Client: My target is a YdhG-like domain-containing protein from Hyphomonadaceae. What sort of site does it offer?

Consultant: A surface of loops and strands with a helix alongside, where lysines and arginines lie among tryptophans, histidines and small polar residues.

Client: Here is the target sequence: MSKAALAAPTVEAAFDAFPPPARAYLLQLRGLILTTAQETQGVGPLTETLKWGEPAYLTAATKSGTTIRLGWKPAAPNTAQLLVHCSTTLVNDWRERYADKLAFSGTRAIDLDITAPLPRAELAHCIAMALTYHARKPAK

And here is the starting design, a 76-residue minibinder: MDAVIESLAQNPADAEQHHDALEDALRNGLSYEEYRAALDRFYEKHKGEPRMEAWKDFLFDMEEIVADIEYDAEHQ

Predicted complex (target, then binder):
């Protein structure tokens, strides 16, 4: 697997601010997001930035999908989150498919146990769905 | 718009209400730049409060819902 590109200094600092176990897990998730984008036709290069201080991944070049955000909250120190905005259908679609494999919060998040291996196959599919969210919609 | 954002912040889990309220505001002439400025004012007004970490999810939702509404409007 190719190494993820070096993050911009401000994004690198945001990852460095997570506690080391969460940081290590979230960097693996970052790598999976970048690899999935490369392997999914129509997504193109992602823009990596910060949204309200948290790493975010945009399909700015193609506009094929919706923004993915990575999160971690001190109140749940062993949980990392992959987030989309609450008005997408994504979490409901993901839950229908992966309720027995993945944990979710509301319509916003996949909740990931940082003490367990990253569930790559399930997450790669969920990530691809987010990154093609608009491209998969019927034209009006 | 500042008042709409404050009102939506009271029900942060209601995705349909958020989408409909923002779609209505944009339909009534609010530009994305005016909206983004209102989000920045909300952030500046509330930053430093103990609950600001919880507002990050809300702020992300508000920003990205509008981006999706604008995408859908441009691709009809």
């Amino acid at each position: 697997m190719s190494k993820a590109a070096l993050a911009a200094p401000t994004v690198e600092a945001a990852f460095d601010a997570f506690p080391p176990p969460a940081r290590a897990y979230l960097l693996q998730l970052r790598g999976l997001i970048l690899t999935t984008a490369q392997e999914t036709q129509g997504v193109g290069p992602l823009t990596e930035t910060l949204k309200w201080g948290e790493p975010a991944y945009l399909t700015a070049a193609t506009k094929s999908g919706t923004t993915i955000r990575l999160g971690w909250k001190p109140a749940a120190p062993n949980t990392a989150q992959l987030l989309v905005h609450c008005s997408t259908t994504l979490v409901n679609d993901w839950r229908e498919r992966y309720a027995d494999k993945l944990a979710f919060s509301g319509t916003r998040a996949i909740d990931l146990d940082i003490t367990a291996p990253l569930p790559r196959a399930e997450l790669a599919h969920c990530i691809a769905m987010a990154l093609t969210y608009h491209a998969r919609k019927p034209a009006k | 718009m500042d008042a709409v954002i404050e009102s939506l912040a009271q029900n942060p889990a209601d995705a349909e209400q958020h989408h409909d309220a923002l779609e209505d505001a944009l339909r009534n002439g609010l530009s994305y730049e005016e909206y983004r400025a209102a989000l920045d004012r909300f952030y500046e007004k509330h930053k430093g409060e103990p609950r600001m970490e919880a507002w990050k999810d809300f702020l992300f939702d508000m920003e990205e819902i509008v981006a999706d509404i604008e995408y859908d409007a441009e691709h009809q």

How do they meet?

Consultant: Mostly through the binder's helix 4, which runs past target Lys51, Arg69, His85 and Arg108. Helix 3 lies against target Trp52, and helix 2 touches target Cys86 and Ser87. These structures, like every change in binding we discuss, are predictions rather than measurements. Each step is compared with the parent sequence, meaning the best design up to that point.

Client: What do Arg36→Tyr and Glu63→Val do to the binder?

Consultant: The variant ranks lower, so the starting design stays. Binder Arg36, in helix 3, rests against target Trp52, while Glu63, in helix 4, hydrogen-bonds to that tryptophan and forms a salt bridge with target Lys51. Valine can do neither, a plausible cause, but the variant has no reliable modelled arrangement, and either replacement could be responsible.

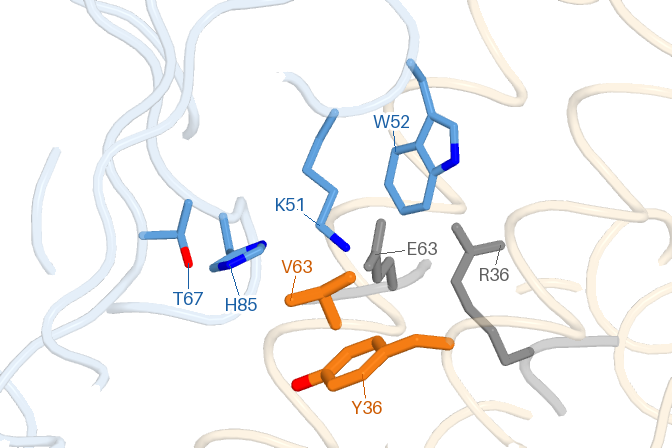
Binder Glu63→Val and Arg36→Tyr near target Lys51 and Trp52, with old side chains gray, new ones orange and target residues blue. Each close-up shows one of several predicted models, with close polar atoms joined by dashes; the text counts only contacts that most of the models share.

Client: What about Asp40→Glu with Ala54→Glu?

Consultant: Predicted affinity increases, and this becomes the parent sequence. In helix 3, Asp40 only grazes target Trp52, whereas glutamate, one carbon longer, settles against it. Binder position 54, in helix 4, has no lasting contact either way. Nearby, binder Glu63 gains packing with Trp52 and Lys56 with target Glu54, while Arg36 leaves Trp52. A better fit around the tryptophan may explain the gain, though neither replacement is tested alone.

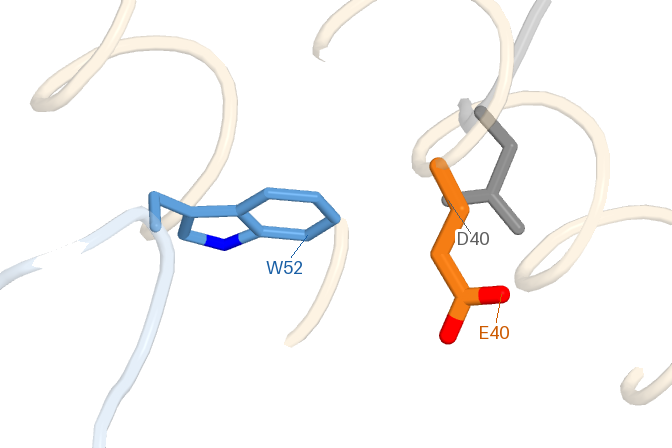
Binder Asp40→Glu beside target Trp52.

Client: And Leu59→Trp with Glu64→Gln?

Consultant: Computed binding goes down sharply, so both are dropped. In helix 4, Leu59 lies against target Trp52 and shares a backbone hydrogen bond with it. Binder Glu64 pairs with target Lys51, hydrogen-bonds to Thr67 and touches His85. The variant cannot be placed with confidence, so I can only infer that a bulky tryptophan crowds the site, that neutral glutamine sacrifices the salt bridge, or both.

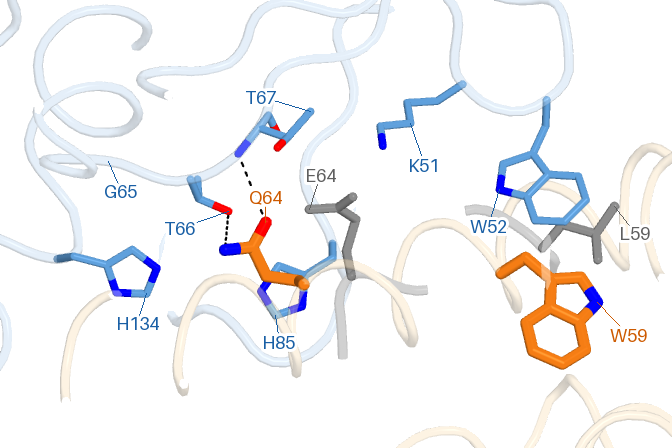
Binder Glu64→Gln and Leu59→Trp with target Lys51, Trp52, Thr67 and His85.

Client: How do His18→Leu and Ile65→Met fare?

Consultant: They are predicted to improve binding, and both join the parent sequence. In helix 4, Ile65 contacts target Ser87, while the longer, flexible methionine reaches target His85 too. Binder Asp68 gains a hydrogen bond to target Thr66, and Arg36 returns to Trp52. Methionine may fill the space better, although Leu18, in helix 2, could help indirectly without any steady target contact.

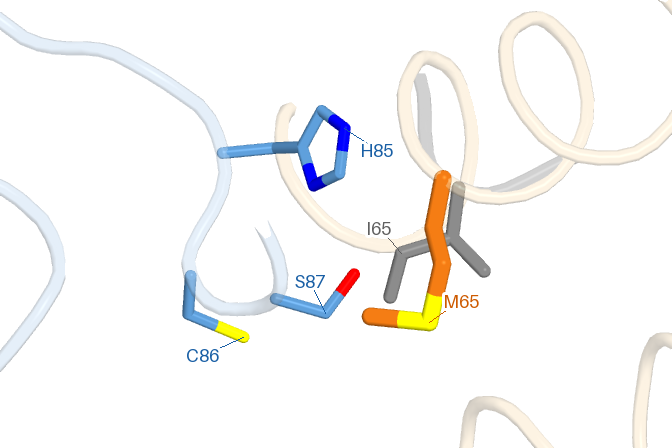
Binder Ile65→Met beside target His85, Cys86 and Ser87.

Client: What happens with Leu22→Val and Ile69→Leu?

Consultant: This step ranks lower and is set aside. Neither position, in helices 2 and 4 respectively, holds a target contact before or after. Binder Arg36 loses its packing with target Trp52, and binder Glu53 with target Pro74. The helices may shift, but direct contacts don't explain the result.

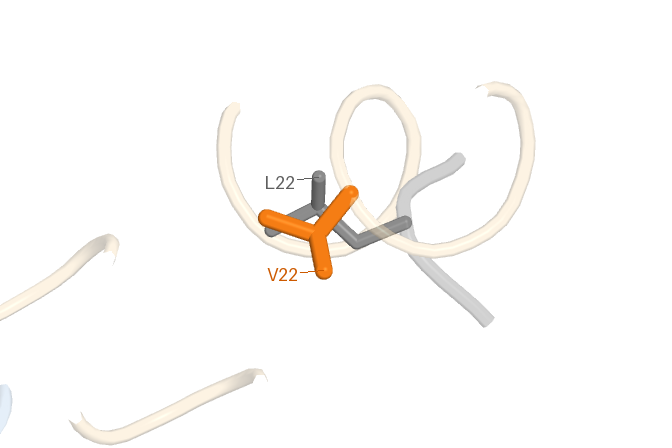
Binder Leu22→Val, with no target residue close enough to draw.

Client: And His19→Tyr with Val66→Ala?

Consultant: Computed binding is essentially unchanged, so the parent sequence stays. In helix 2, tyrosine leans on target Ser87, which histidine only brushes. Position 66, in helix 4, makes no steady contact in either form, and binder Arg36 comes off Trp52. An added contact need not bring a net gain.

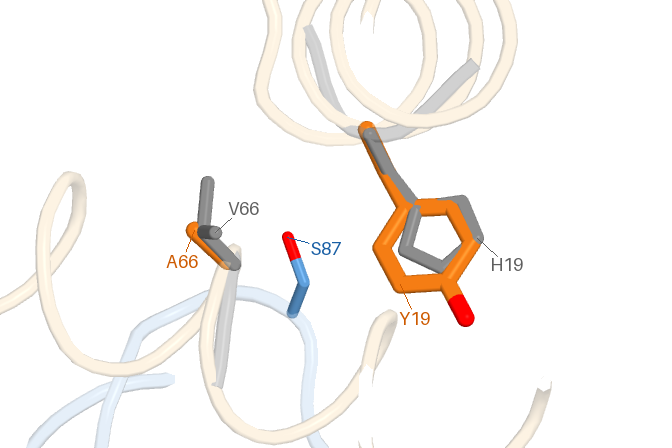
Binder His19→Tyr and Val66→Ala, with target Ser87.

Client: What comes of Glu63→Ala with Glu64→Ile?

Consultant: Predicted affinity decreases greatly, and neither is kept. These neighboring glutamates both form salt bridges with target Lys51, and they hydrogen-bond to target Trp52 and Thr67 respectively. No dependable model of the new complex emerges, but nonpolar side chains would presumably leave those charged and polar groups without their partners.

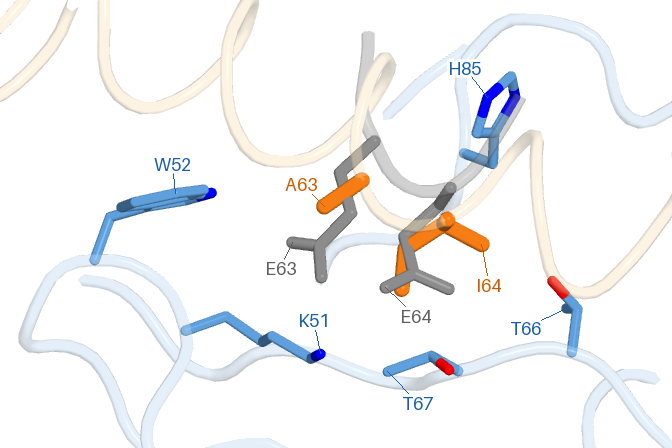
Binder Glu64→Ile and Glu63→Ala near target Lys51, Trp52, Thr67 and His85.

Client: How about Tyr43→Phe with Glu64→Asn?

Consultant: That pair ranks far lower and is discarded. In helix 3, phenylalanine contacts target Trp52 as tyrosine does. Asn64 keeps the hydrogen bond to target Thr67 and the packing with Thr67 and His85, but loses the Lys51 salt bridge, and binder Phe60 also parts from that lysine. This suggests that the charge matters, though removing tyrosine's hydroxyl may contribute.

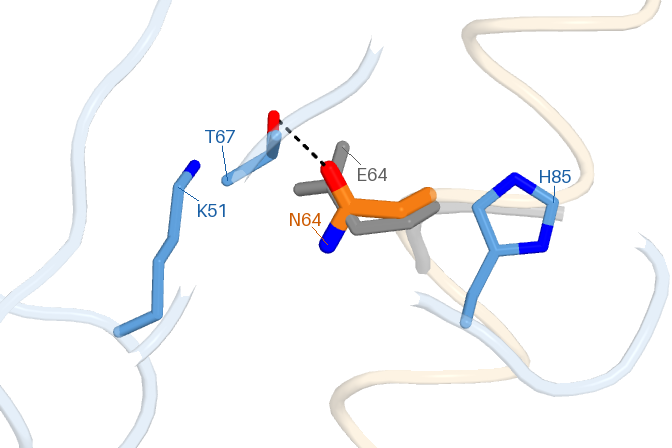
Binder Glu64→Asn with target Lys51, Thr67 and His85.

Client: What do Glu40→Asp and Tyr71→Gly give?

Consultant: They are predicted to impair binding, so Glu40 and Tyr71 stay. Returning to aspartate leaves only a glancing contact with target Trp52. In helix 4, Tyr71 lies against target Lys63 and His134, and glycine has no side chain to do so. Either loss could matter, as could glycine's tendency to loosen helices.

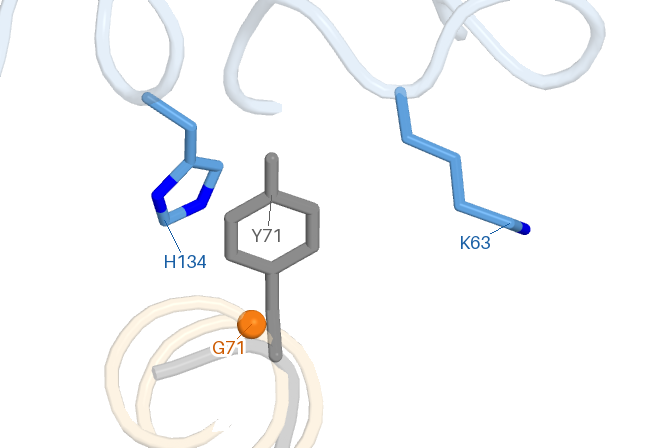
Binder Tyr71→Gly beside target Lys63 and His134.

Client: And Asp57→Phe with Glu63→Ser?

Consultant: Computed binding goes down steeply, and the parent sequence stands. Asp57, in helix 4, forms salt bridges with target Arg69 and Lys73. Phenylalanine gives those up, still touching target Arg108 and adding Leu83. Ser63 keeps a hydrogen bond to Trp52 but no longer reaches Lys51, and binder Arg36 slips off Trp52. The new hydrophobic contact apparently cannot make up for the missing charge pairs.

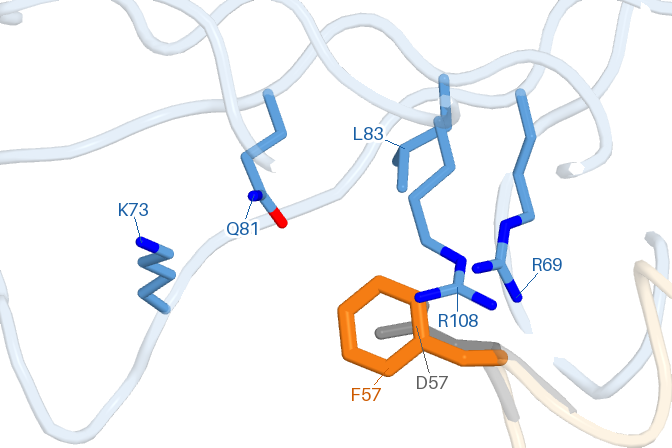
Binder Asp57→Phe among target Arg69, Lys73, Leu83 and Arg108.

Client: What about Tyr43→Trp with Glu64→Pro?

Consultant: The design ranks much lower and is not carried forward. Trp43 still meets target Trp52, but Pro64 retains only the His85 contact, losing target Lys51 and Thr67. Hydrogen bonds from binder Glu63 to Trp52 and Asp68 to Thr66 also disappear, along with Arg36's packing. Proline lacks the backbone hydrogen a helix relies on, so it may distort helix 4 as well as removing a charge.

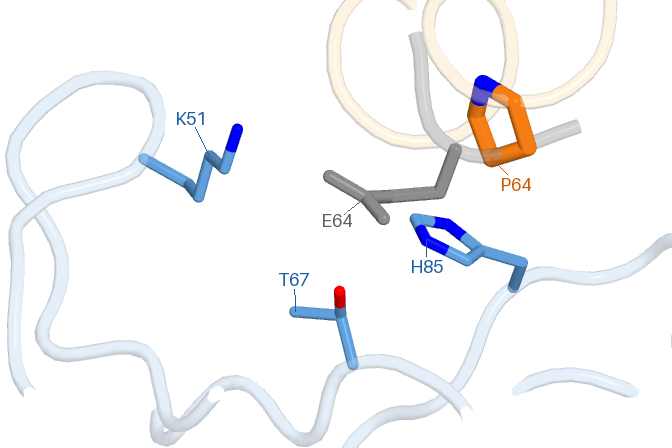
Binder Glu64→Pro near target Lys51, Thr67 and His85.

Client: How does Met1→Phe with Glu63→Asp turn out?

Consultant: There is a large decrease in predicted affinity, so both are dropped. Position 1, in the binder's opening loop, has no steady target contact either way. Asp63 keeps the Lys51 salt bridge and touches Trp52, but loses the packing against the lysine and the hydrogen bond to the tryptophan. Binder Arg36 and Asp68 also let go of target Trp52 and Thr66 respectively. Position 63 seems to need reach as well as charge.

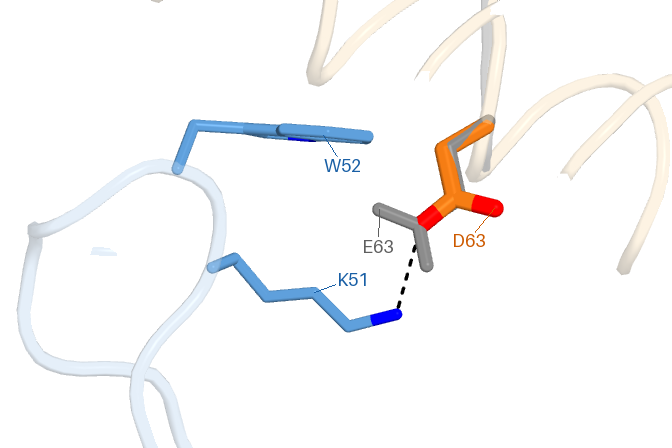
Binder Glu63→Asp beside target Lys51 and Trp52.

Client: And Asp61→Glu with Asp72→Leu?

Consultant: These helix 4 replacements are predicted to impair binding severely, and neither stays. Glu61 keeps Asp61's hydrogen bond to the backbone of target Cys86 but loses its salt bridge with Arg108, which binder Asp57 picks up. Backbone hydrogen bonds to target His85 appear, yet binder Phe60 loses Lys51 and His85, and Arg36 loses Trp52. Leu72 also forfeits a salt bridge with target Lys137. The cost could come from that lost charge, from a longer acid disturbing the fit, or both.

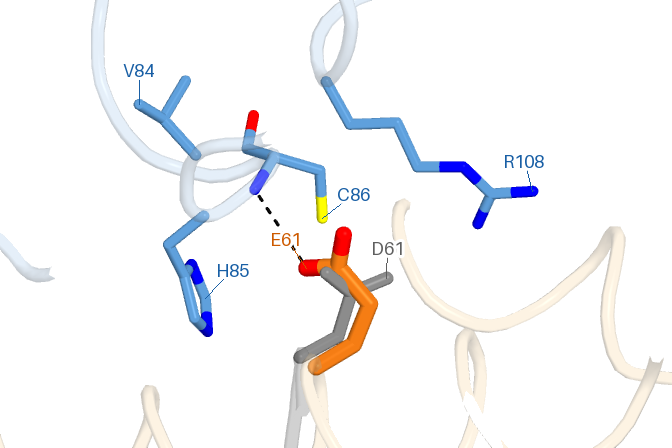
Binder Asp61→Glu with target His85, Cys86 and Arg108.

Client: What follows from Asp57→Ser and Gln76→Val?

Consultant: Computed binding goes down a long way, leaving the parent sequence in place. Serine hydrogen-bonds to target Arg69 and touches Arg108, but cannot form the salt bridges with Arg69 and Lys73. At the binder's tail, Gln76 has packing and a backbone hydrogen bond with target Lys140, which valine hardly reaches. A neutral hydroxyl is probably a poor substitute for aspartate, though the tail may share the blame.

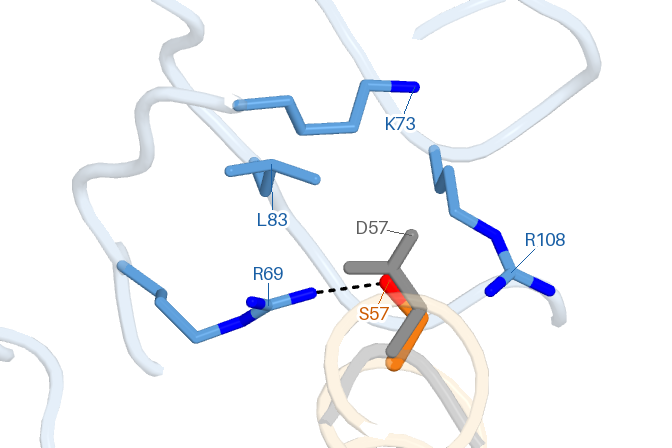
Binder Asp57→Ser near target Arg69, Lys73 and Arg108.

Client: How about Ala15→Gly with Asp57→Glu?

Consultant: This step ranks far lower and is set aside. In helix 2, glycine loses most of alanine's contact with target Cys86 and Ser87. Glu57 still pairs with target Arg69, but trades Lys73 for Arg108 and sits near the target's negatively charged Glu54. Binder Arg36 loses Trp52, and Asp68 its bond to Thr66. The extra length may misplace the charge, while glycine may weaken helix 2.

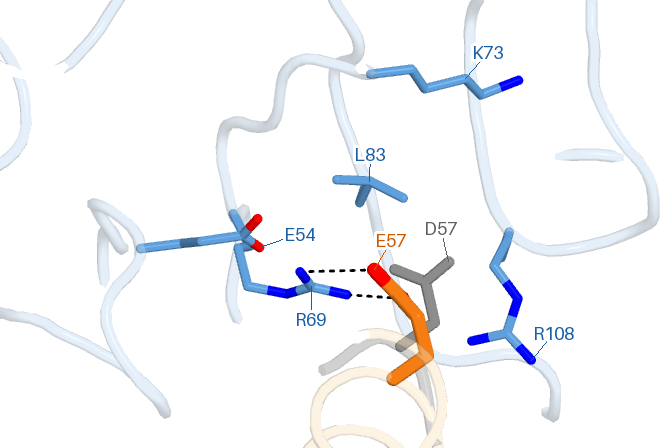
Binder Asp57→Glu among target Glu54, Arg69, Lys73 and Arg108.

Client: What do Glu16→Lys and Glu53→Gln do?

Consultant: Computed binding goes up, and both enter the parent sequence. Binder Glu53, in helix 4, touches target Pro74 but lies close to the like charge of target Glu54. Neutral glutamine rests against target Lys73 instead, and binder Lys56 gains contact with Trp52. Relief of repulsion is a reasonable inference. Position 16, in helix 2, has no steady contact before or after, but its charge reversal could also contribute.

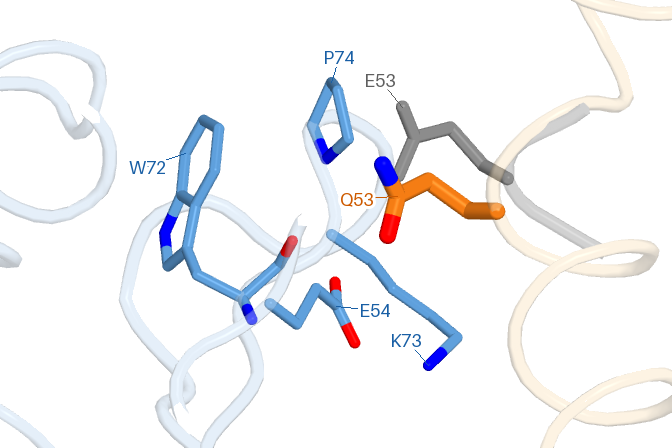
Binder Glu53→Gln with target Glu54, Lys73 and Pro74.

Client: And His19→Tyr with Glu23→Lys?

Consultant: Predicted affinity stays about level, so neither helix 2 replacement is adopted. Tyrosine again makes fuller contact with target Ser87, while position 23 holds no target contact with either charge. That extra packing appears to offer little.

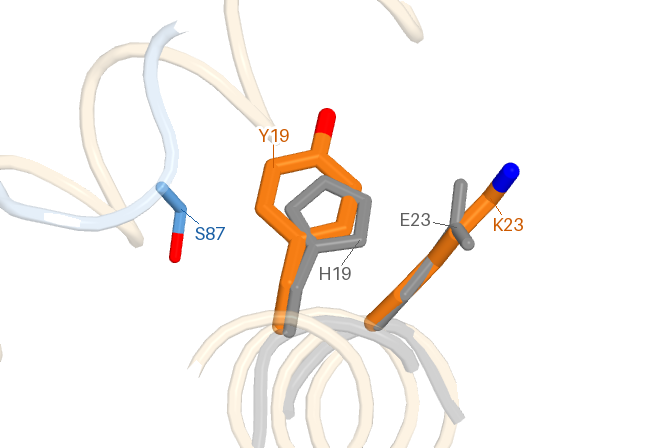
Binder His19→Tyr and Glu23→Lys, with target Ser87.

Client: Which design is best overall?

Consultant: The one carrying Glu16→Lys, His18→Leu, Asp40→Glu, Glu53→Gln, Ala54→Glu and Ile65→Met. It ranks far higher than the start, and its interface is predicted with confidence.

Its sequence is: MDAVIESLAQNPADAKQLHDALEDALRNGLSYEEYRAALERFYEKHKGEPRMQEWKDFLFDMEEMVADIEYDAEHQ

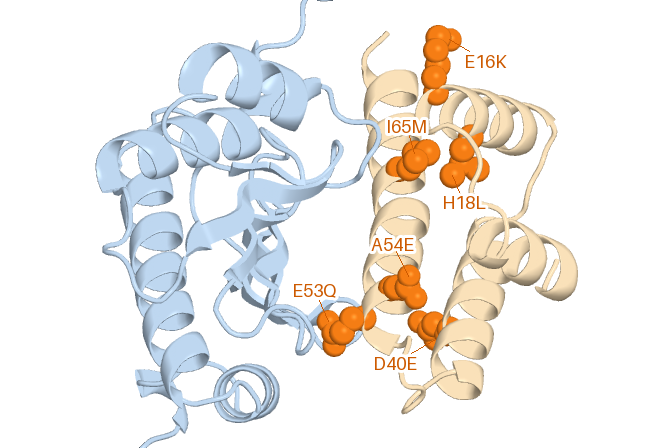
The whole final complex, with the target pale blue, the binder pale orange and side chains that differ from the start as orange spheres.

Client: So what does this target want from a binder?

Consultant: The predictions favor acids of particular lengths along helix 4: Asp57 facing target Arg69, Asp61 facing Arg108 and the Cys86 backbone, and Glu63 and Glu64 sharing Lys51 while hydrogen-bonding to Trp52 and Thr67. Farther along, binder Asp68 bonds to target Thr66, His85 and His134, and Asp72 pairs with Lys137.

They also favor close packing. Binder Leu39, Glu40, Tyr43 and Leu59 gather around target Trp52, and aromatic Phe60 lies among target Lys51, Arg69 and His85. Flexible Met65 spans target His85 and Ser87, and Tyr71's ring covers target Lys63 and His134. At binder position 53, neutral glutamine appears preferable to an acid near target Glu54.

Because replacements come in pairs, and some positions, including Phe60 and Asp68, are never varied, these individual preferences are inferences. On that footing, the predictions argue against neutralizing or resizing the acids at 57, 61, 63 and 64, putting proline into helix 4, or trading packed side chains for glycine.